The target was an HPt domain-containing protein from Aquificaceae.

Target sequence: MFSKEFEMGVGLIKRFRDTLEEIARAGSPEEAKPLIEQIKHPVFGAMAQIKVGQGPLKEEILEALAVVVSQFRELTDFAALKEAIPQVINLVEQSEKLAKEGAEQKG

Starting binder sequence: QNADDDILEEELFEFFQDFMNEAQNADNEDDFLDLTEGVNLEAIANVFRKAAKKADGKDSKKYKRAAARLDDLIKKKKRLQ

The predicted pose of the binder on its target:
Amino acid sequence: MFSKEFEMGVGLIKRFRDTLEEIARAGSPEEAKPLIEQIKHPVFGAMAQIKVGQGPLKEEILEALAVVVSQFRELTDFAALKEAIPQVINLVEQSEKLAKEGAEQKG
Amino acid sequence: QNADDDILEEELFEFFQDFMNEAQNADNEDDFLDLTEGVNLEAIANVFRKAAKKADGKDSKKYKRAAARLDDLIKKKKRLQ
């Protein structure tokens, strides 16, 4: 239960994991903004892919990811962004693990 | 659950407006292709098509227009590639 659209969206978030973590570690919004500009459009697209797809933890991922995308568009609550980023990363990794475990069990 | 969908759709729509403004104001074709690289425009258009079907009145029209503008952007990108 891991549609192709969802898989691609989750995979895109994982590809930007290092940049997302760098944003979360930034000491100020000014340090974060150039990193946000690097990835904000593909991350926006990934949210759409996850929304139209189906997969484990979809609603939890979308809830955390919506905070990230909102703050990428207009950075007004850097603390909320810093909290949401690890939530998204953990959830997408857990979603892939659950999908792989389901597929392997069917064997 | 449905209320959460409406919130997500509004967040994506606001980002779409900013994205579309950037795409329309791109200085040249290379900047346009860079801006749209890695962005799944088809998925975004599908979000708005689905939102339009469940919304009524003004909201339905705004989502239909957004999907149509994204379809135009997809066509432009294919021409330039």
């Amino acid at each position: 239960m891991f549609s192709k659209e969802f898989e691609m969206g989750v995979g895109l978030i994982k590809r930007f994991r290092d940049t997302l973590e760098e944003i979360a570690r930034a000491g100020s919004p000014e340090e974060a903004k150039p990193l946000i500009e690097q990835i904000k459009h593909p991350v926006f697209g990934a949210m759409a892919q996850i929304k139209v797809g189906q997969g484990p933890l979809k609603e939890e991922i979308l809830e955390a990811l919506a905070v990230v995308v909102s703050q990428f568009r207009e950075l007004t609550d850097f603390a909320a962004l810093k909290e949401a980023i690890p939530q998204v990363i953990n959830l997408v990794e857990q979603s892939e693990k659950l999908a792989k475990e389901g597929a392997e069990q069917k064997g | 659950q449905n209320a959460d969908d409406d919130i997500l759709e509004e967040e994506l729509f606001e980002f779409f407006q900013d994205f579309m403004n950037e795409a329309q104001n791109a200085d040249n074709e290379d900047d346009f292709l860079d801006l749209t690289e890695g962005v799944n425009l088809e998925a975004i258009a599908n979000v708005f098509r689905k939102a339009a079907k469940k919304a009524d009145g003004k909201d339905s029209k705004k989502y239909k227009r957004a999907a149509a503008r994204l379809d135009d952007l997809i066509k432009k990108k294919k021409r330039l590639q």

All structures and binding outcomes here were predicted from modelled interfaces, and none was measured.

## Candidate 1: position 19

The binding prediction for p.Phe19Tyr was much weaker than for the parent, the starting design, which was kept. In the binder's first helix, Phe19 had rested against target His41 and Phe44. Tyrosine added only a hydroxyl, but the complex could not be modelled with confidence, leaving no contacts to explain the result.

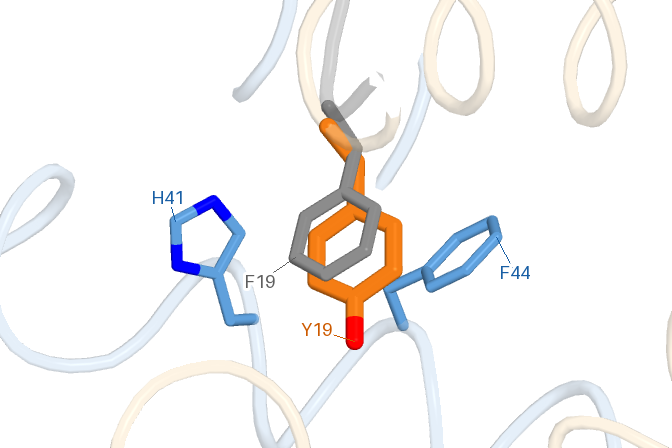
Binder p.Phe19Tyr beside target His41 and Phe44, with the old side chain gray, the new one orange and target residues blue. These views use one predicted model apiece and draw its polar contacts as dashes; a bond that most other predictions lack is treated as absent in the text.

## Candidate 2: positions 22 and 46

Grafting p.Glu22Asp and p.Asn46Gln onto the parent improved its predicted grip, and both were carried forward. In the first helix, Glu22 had formed a salt bridge with target Lys40, whereas the shorter Asp22 hydrogen-bonded to target His41. In the third helix, the longer Gln46 settled against target Val52, which Asn46 had only grazed. Binder Val39 and Val47 also gained packing against target Pro42 and Val52, respectively. Either replacement could have supplied the benefit.

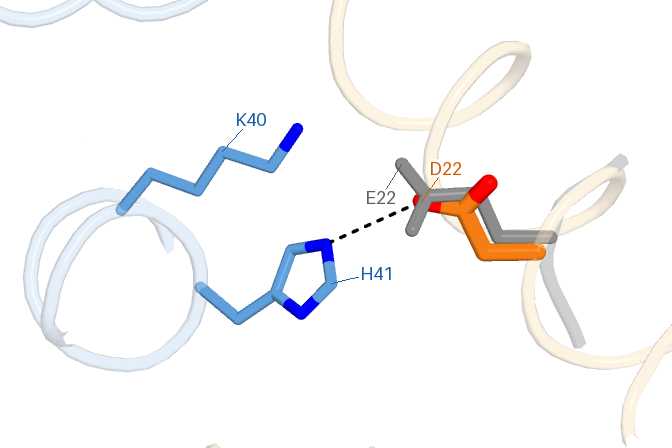
Binder p.Glu22Asp with target Lys40 and His41.

## Candidate 3: positions 43 and 46

With p.Ala43Tyr and p.Gln46Leu, engagement was expected to be severely impaired, so the parent stayed. Ala43, in the third helix, had sat against target Ala48 and Gln49. Tyr43 kept Gln49 and reached target Glu5 and Val52, but left Ala48. Leu46 met Val52 much as glutamine had. Binder Ile44 lost target Gly45, suggesting that the bulky ring disturbed a close fit between helices, though the leucine could have contributed.

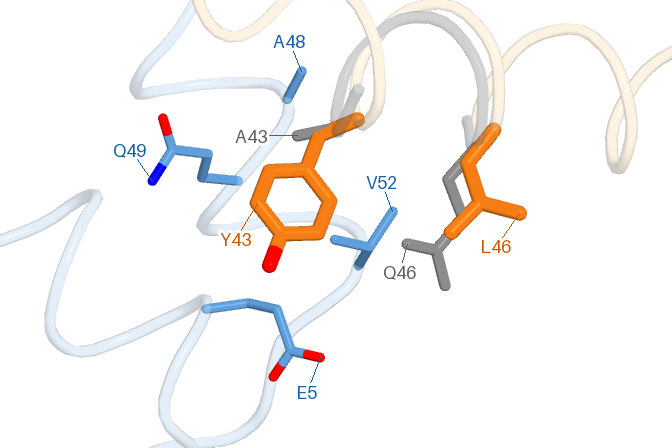
Binder p.Ala43Tyr and p.Gln46Leu with target Glu5, Ala48, Gln49 and Val52.

## Candidate 4: positions 5 and 11

For p.Asp5Phe with p.Glu11Leu, the predicted binding was weaker than the parent's, and neither was kept. Both removed acids from the first helix. Phe5 merely brushed target Lys51, with which Asp5 had formed a salt bridge. Leu11 lay against target Met47, Ala66, Val69 and Ser70, but could not make the hydrogen bonds Glu11 had made to Ser70. Binder Phe15 also lost target His41. The added hydrophobic contact apparently did not repay these losses.

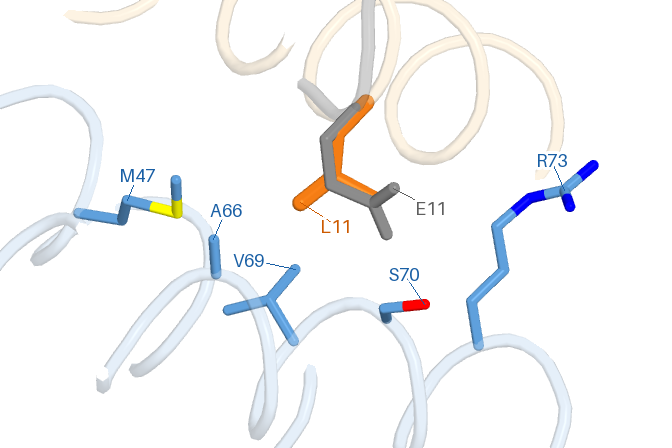
Binder p.Glu11Leu with target Met47, Ala66, Val69, Ser70 and Arg73.

## Candidate 5: positions 4 and 9

Adding p.Asp4Arg and p.Glu9Asp tightened the modelled grip, and this candidate became the parent. Near the start of the first helix, Asp4 had lacked a steady partner, while the long, positive Arg4 formed a salt bridge with target Glu63. Asp9 kept the salt bridge to target Lys51 without the packing Glu9 had provided. Better charge matching plausibly outweighed a new close approach between binder Lys54 and that same lysine, but neither replacement was tested alone.

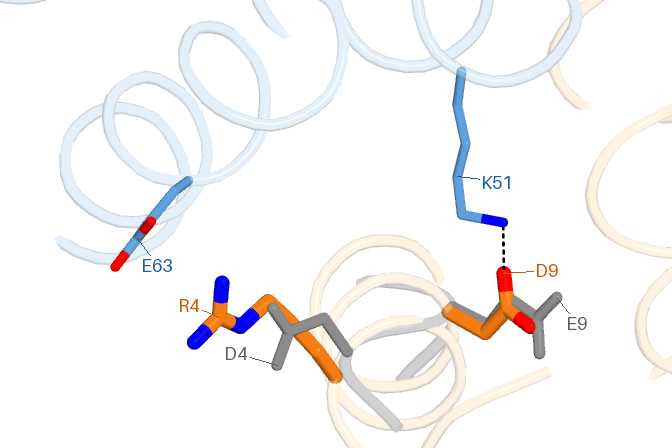
Binder p.Glu9Asp and p.Asp4Arg with target Lys51 and Glu63.

## Candidate 6: positions 9 and 44

When the binder took on p.Asp9Ile and p.Ile44Tyr, its predicted engagement fell sharply, and both were dropped. The uncharged Ile9 gave up the salt bridge to target Lys51 and found no lasting substitute. In the third helix, Tyr44 kept target Phe44 and Ala48 but lost Gly45, where the absence of a side chain lets a partner approach closely. Binder Leu12, Phe15 and Asp18 also lost packing, so the disturbance seemed to spread along the first helix.

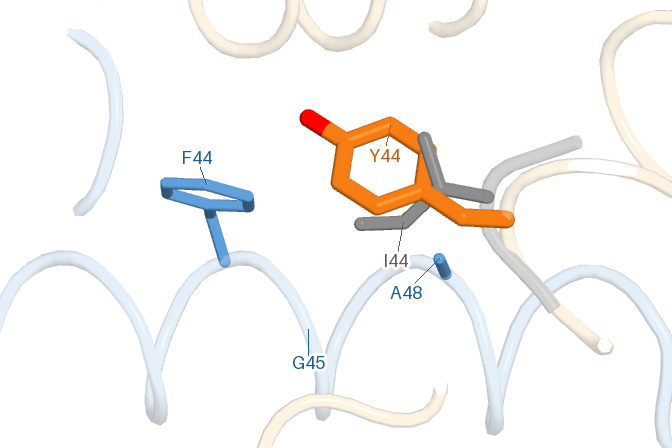
Binder p.Ile44Tyr with target Phe44, Gly45 and Ala48.

## Candidate 7: positions 8 and 19

The computed verdict on p.Leu8Lys with p.Phe19Tyr was weaker binding, and the parent stood. Leu8, in the first helix, had nestled against target Met47, Lys51 and Leu62. Lys8 kept Met47 and Leu62 and formed a salt bridge with target Glu63, but lost Lys51. Tyr19 retained target His41 and Phe44. Putting a positive charge into a largely hydrophobic spot near Lys51 may have cost more than the bridge returned, although the tyrosine's share was unresolved.

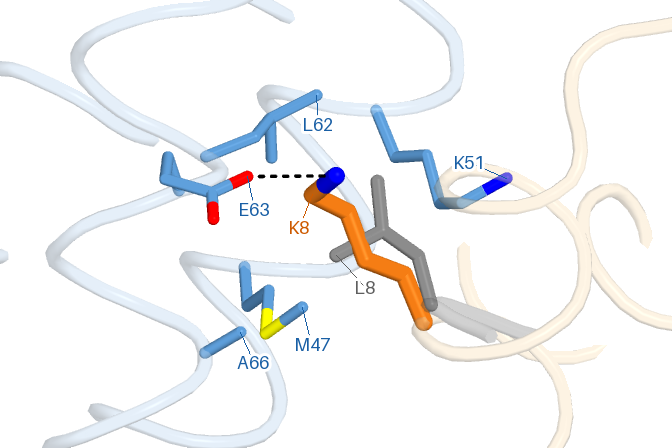
Binder p.Leu8Lys with target Met47, Lys51, Leu62, Glu63 and Ala66.

## Candidate 8: positions 14 and 19

Grafting p.Glu14Leu and p.Phe19Met onto the parent loosened its predicted hold, so neither was retained. Both first-helix positions kept their partners, Leu14 touching target Arg73 and Met19 touching target His41 and Phe44. Elsewhere, binder Asp18 lost its salt bridge to Arg73, and binder Ile44 lost target Gly45. Removing an acid beside the arginine, or exchanging a flat ring for a flexible chain, could each have been responsible.

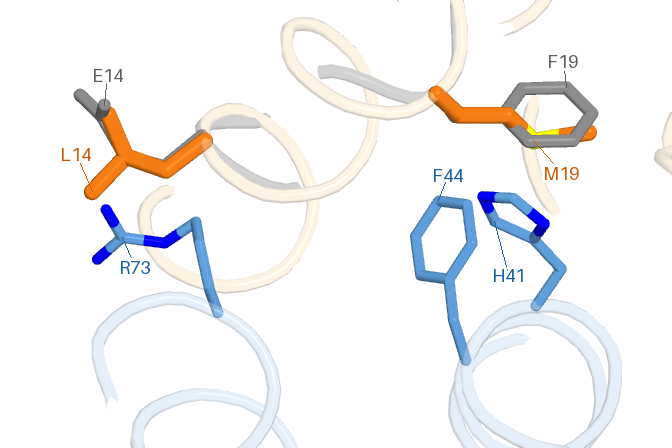
Binder p.Phe19Met and p.Glu14Leu with target His41, Phe44 and Arg73.

## Candidate 9: position 16

With p.Phe16His, engagement was expected to be roughly preserved, and the parent was kept. In the first helix, Phe16 had scarcely reached target Phe44, whereas the smaller, more polar His16 packed against it. The salt bridge to target Arg73 passed from binder Asp18 to Glu11, which also hydrogen-bonded to the backbone of target Ser70. These rearrangements brought no evident net benefit.

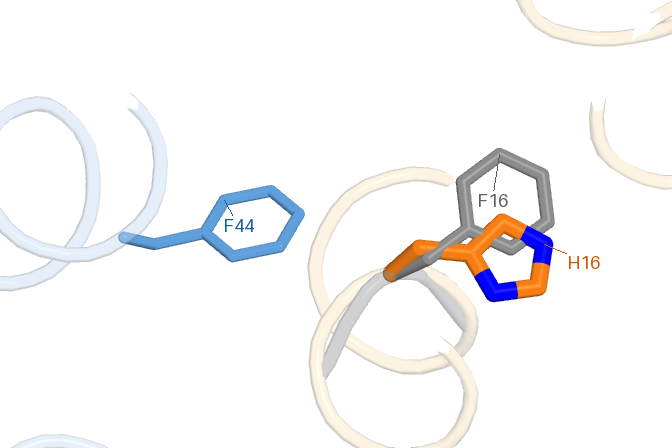
Binder p.Phe16His with target Phe44.

## Candidate 10: positions 9 and 16

Predicted binding for p.Asp9His with p.Phe16Arg was far below the parent's, and both were discarded. His9 removed the acid that had paired with target Lys51, while Arg16 placed a positive charge at a position bordering target Phe44. Either could have been unfavorable, but the model gave no reliable binding arrangement from which to judge.

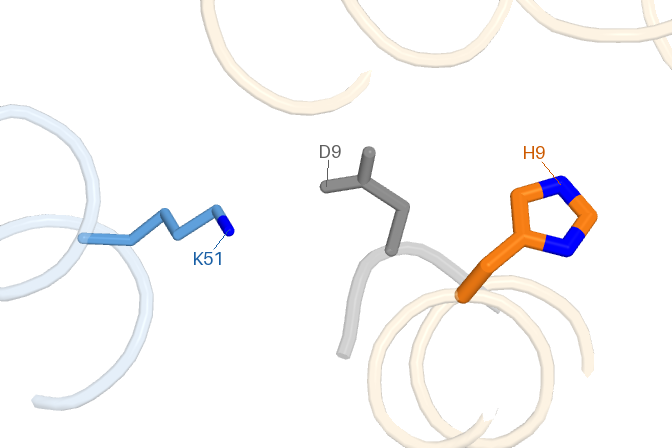
Binder p.Asp9His with target Lys51.

## Candidate 11: positions 38 and 44

Introducing p.Gly38Leu and p.Ile44Leu weakened the modelled grip, and the parent remained. Gly38, in the loop between the second and third helices, had lightly touched target Leu12 and Pro42, while Leu38 made no consistent contact. Leu44, branched differently from isoleucine, lost target Gly45 as tyrosine had. Binder Leu35 and Val39 left target His41, which binder Phe32 now met, and Val39 turned to target Met8. The loop region appeared to have shifted, through either replacement or both.

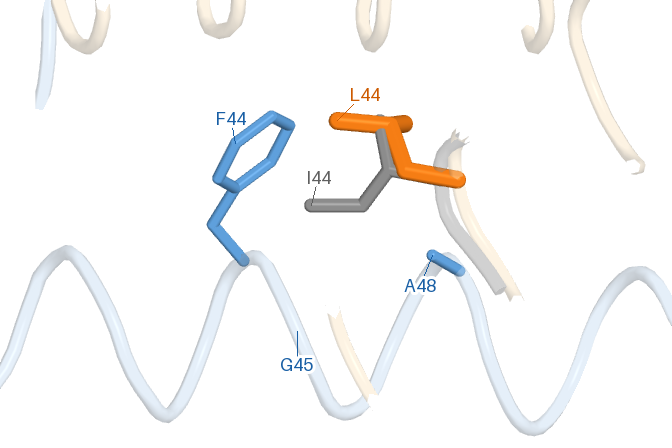
Binder p.Ile44Leu with target Phe44, Gly45 and Ala48.

## Candidate 12: positions 15 and 35

Once the binder carried p.Phe15Trp and p.Leu35Phe, its expected engagement was impaired, so neither was adopted. From the first helix, Phe15 had fitted among target Lys40, His41, Phe44, Val69, Phe72 and Arg73. Trp15 gained a hydrogen bond to His41 but packed only against His41 and Phe44, suggesting that the larger ring did not fit the pocket. Binder Asp18 lost Arg73, and Phe19 lost Phe44. In the second helix, Phe35 touched His41 as leucine had, and may have shared in the cost.

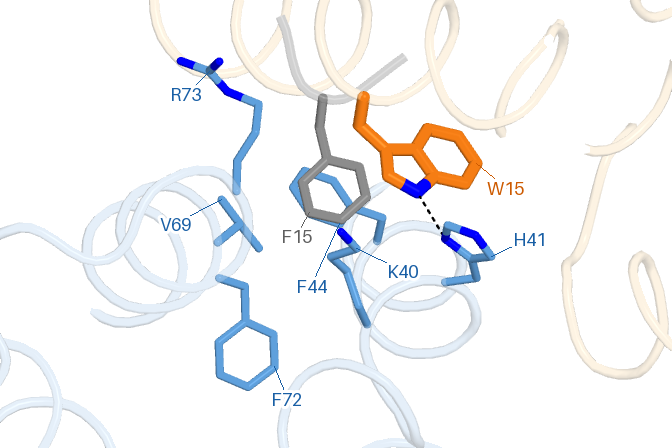
Binder p.Phe15Trp with target Lys40, His41, Phe44, Val69, Phe72 and Arg73.

## Candidate 13: position 19

The prediction for p.Phe19Tyr alone on the current parent was essentially unchanged binding, and phenylalanine stayed. Tyr19 lay against target His41 and Phe44, just as Phe19 had. The large loss in candidate 1 was therefore not a general intolerance of the hydroxyl, and may have reflected the earlier parent or uncertain modelling. This result also pointed toward Lys8 as the likelier liability in candidate 7.

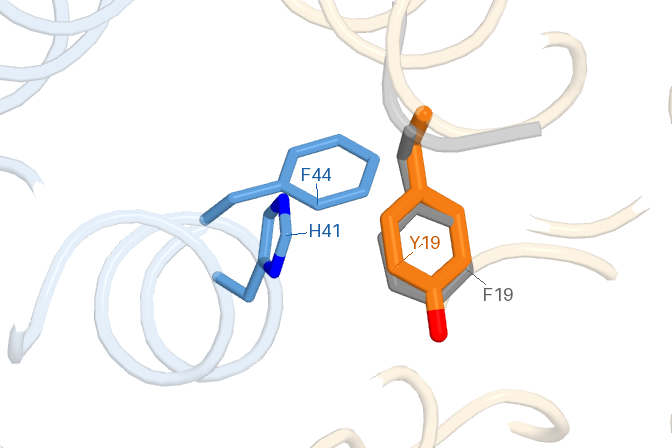
Binder p.Phe19Tyr with target His41 and Phe44.

## Candidate 14: positions 43 and 54

Grafting p.Ala43Gly and p.Lys54Gly onto the parent greatly loosened its predicted grip, and both were set aside. Without alanine's methyl group, Gly43 lost target Gln49 and only skimmed Ala48 and Val52. Gly54 removed the like-charge approach to target Lys51, but any relief was outweighed. Binder Arg4 also lost its salt bridge to target Glu63. Glycine tends to destabilize helices, so placing it twice in the third helix may have compounded the lost packing.

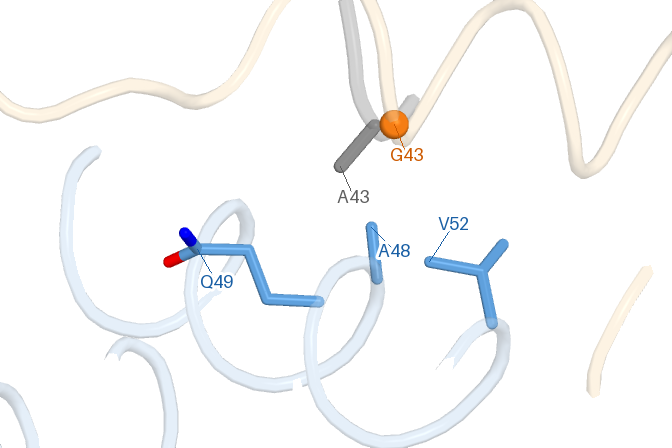
Binder p.Ala43Gly with target Ala48, Gln49 and Val52.

## Candidate 15: position 15

With p.Phe15Met, the binder was expected to engage about as well as the parent, which was retained. Met15 kept target Lys40, Phe44, Val69 and Arg73 but lost His41 and Phe72. Binder Asp18 switched its salt bridge from Arg73 to Lys40, and binder Glu11 hydrogen-bonded to the backbone of target Ser70. The flexible, hydrophobic methionine seemed to adapt to the pocket, so an aromatic ring was not essential there.

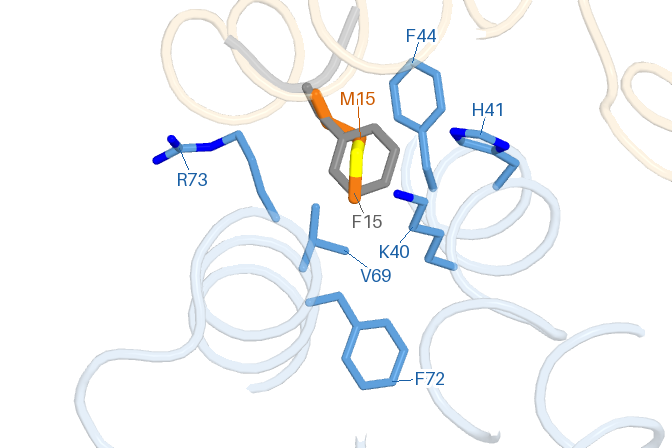
Binder p.Phe15Met with target Lys40, His41, Phe44, Val69, Phe72 and Arg73.

## Candidate 16: position 22

For p.Asp22Leu, computed binding was much weaker than the parent's, and aspartate stayed. Asp22 had both hydrogen-bonded to target His41 and packed against it. Leucine, similar in shape but unable to make that bond, hardly reached the histidine, and binder Leu35 lost it too. This lone replacement suggested that the site beside target Lys40 and His41 needed a polar, preferably acidic, partner.

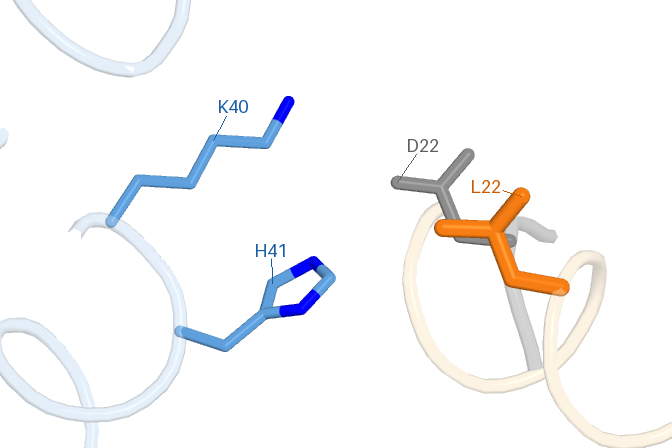
Binder p.Asp22Leu with target Lys40 and His41.

## Candidate 17: position 38

Adding p.Gly38Phe to the parent improved its predicted grip, and the replacement was carried forward. Where the loop glycine had offered only glancing contact, Phe38 packed against target Leu12, Arg15, Phe16 and Pro42. This largely hydrophobic patch apparently repaid the loss of binder Asp18's salt bridge to target Arg73 and binder Ala43's contact with target Ala48. Leucine had not engaged the patch in candidate 11, so the ring's reach and flat face may have mattered, though that candidate also altered position 44.

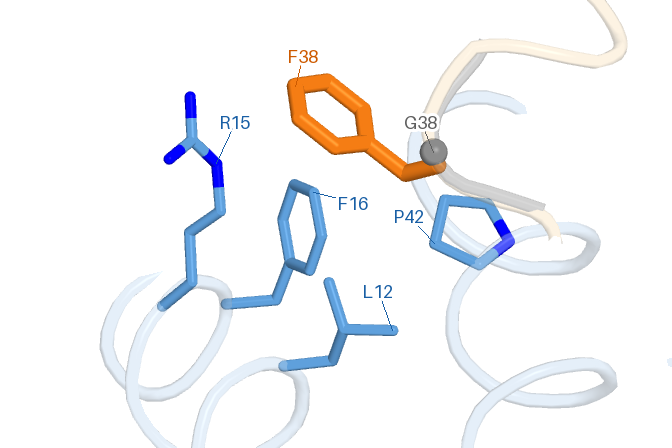
Binder p.Gly38Phe with target Leu12, Arg15, Phe16 and Pro42.

## Candidate 18: position 35

When the binder took on p.Leu35Phe alone, its predicted engagement declined, and leucine was kept. The second-helix residue touched target His41 before and after, and binder Glu14 even gained a salt bridge to target Arg73. The contacts did not explain the loss, but it cautioned against blaming candidate 12 wholly on tryptophan.

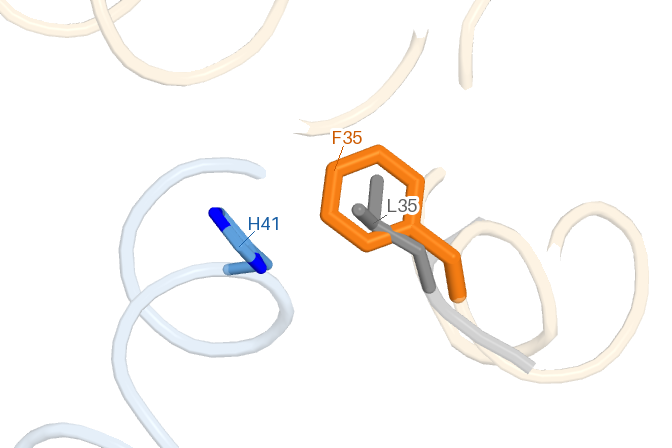
Binder p.Leu35Phe with target His41.

## Candidate 19: positions 4 and 14

The binding prediction for p.Arg4Asp with p.Glu14Tyr was weaker, and the parent stood. Arg4 had only marginal contact with target Glu63 in this parent, and Asp4 had no stable partner. Tyr14 lay against target Arg73 as glutamate had, while binder Phe15 lost target His41. Both replacements worsened the charge match with nearby target residues, a plausible cause that could not be assigned to either alone.

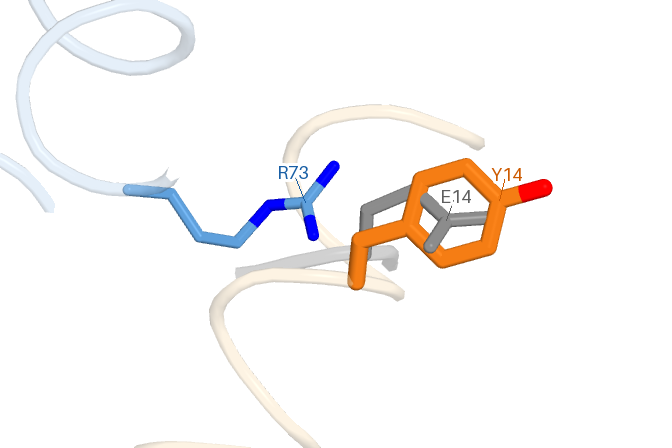
Binder p.Glu14Tyr with target Arg73.

## The final design

The best design was candidate 17, carrying p.Asp4Arg, p.Glu9Asp, p.Glu22Asp, p.Gly38Phe and p.Asn46Gln. It was predicted to bind far better than the starting design, with a confidently modelled interface.

Final binder sequence: QNARDDILDEELFEFFQDFMNDAQNADNEDDFLDLTEFVNLEAIAQVFRKAAKKADGKDSKKYKRAAARLDDLIKKKKRLQ

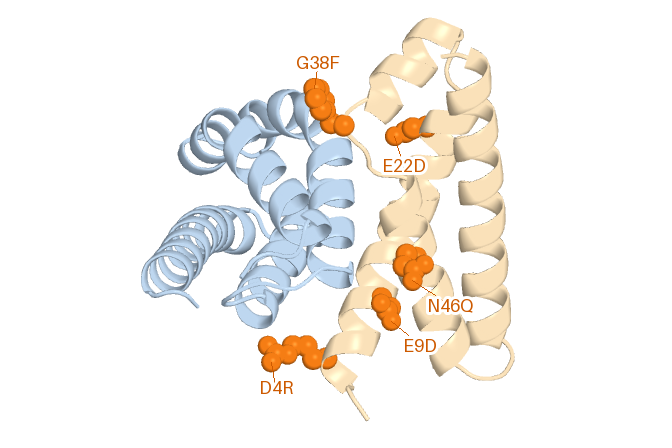
The whole final complex, with the target pale blue, the binder pale orange and side chains that differ from the start as orange spheres.

## What the target wanted

The predictions favored a hydrophobic face on the binder's first helix, with Leu8 and Leu12 against target Met47, and Phe15 and Phe19 around target His41 and Phe44. Methionine was tolerated at position 15, and tyrosine at position 19 in a later parent only. An aromatic ring at loop position 38, covering target Leu12, Arg15, Phe16 and Pro42, was the only replacement to improve the prediction by itself.

Around that core, the models favored acids facing the target's basic residues: binder Asp5 and Asp9 at Lys51, Glu14 and Asp18 near Arg73, and Asp22 at Lys40 and His41. Only the acid at position 22 had its importance tested alone. Binder Arg4 near target Glu63 belonged to an improving pair, but its salt bridge did not persist. On the third helix, the predictions favored a close fit, with binder Ala43 at target Gln49, Ile44 at Phe44 and Ala48, and Gln46 and Val47 at Val52.

The clearest replacements to avoid, by prediction, were leucine at binder position 22 and phenylalanine at 35. Evidence from paired replacements also argued against removing the other interface acids, placing lysine at 8, tryptophan at 15 or arginine at 16, exchanging Ile44 for leucine or tyrosine, and putting tyrosine or glycine in place of Ala43.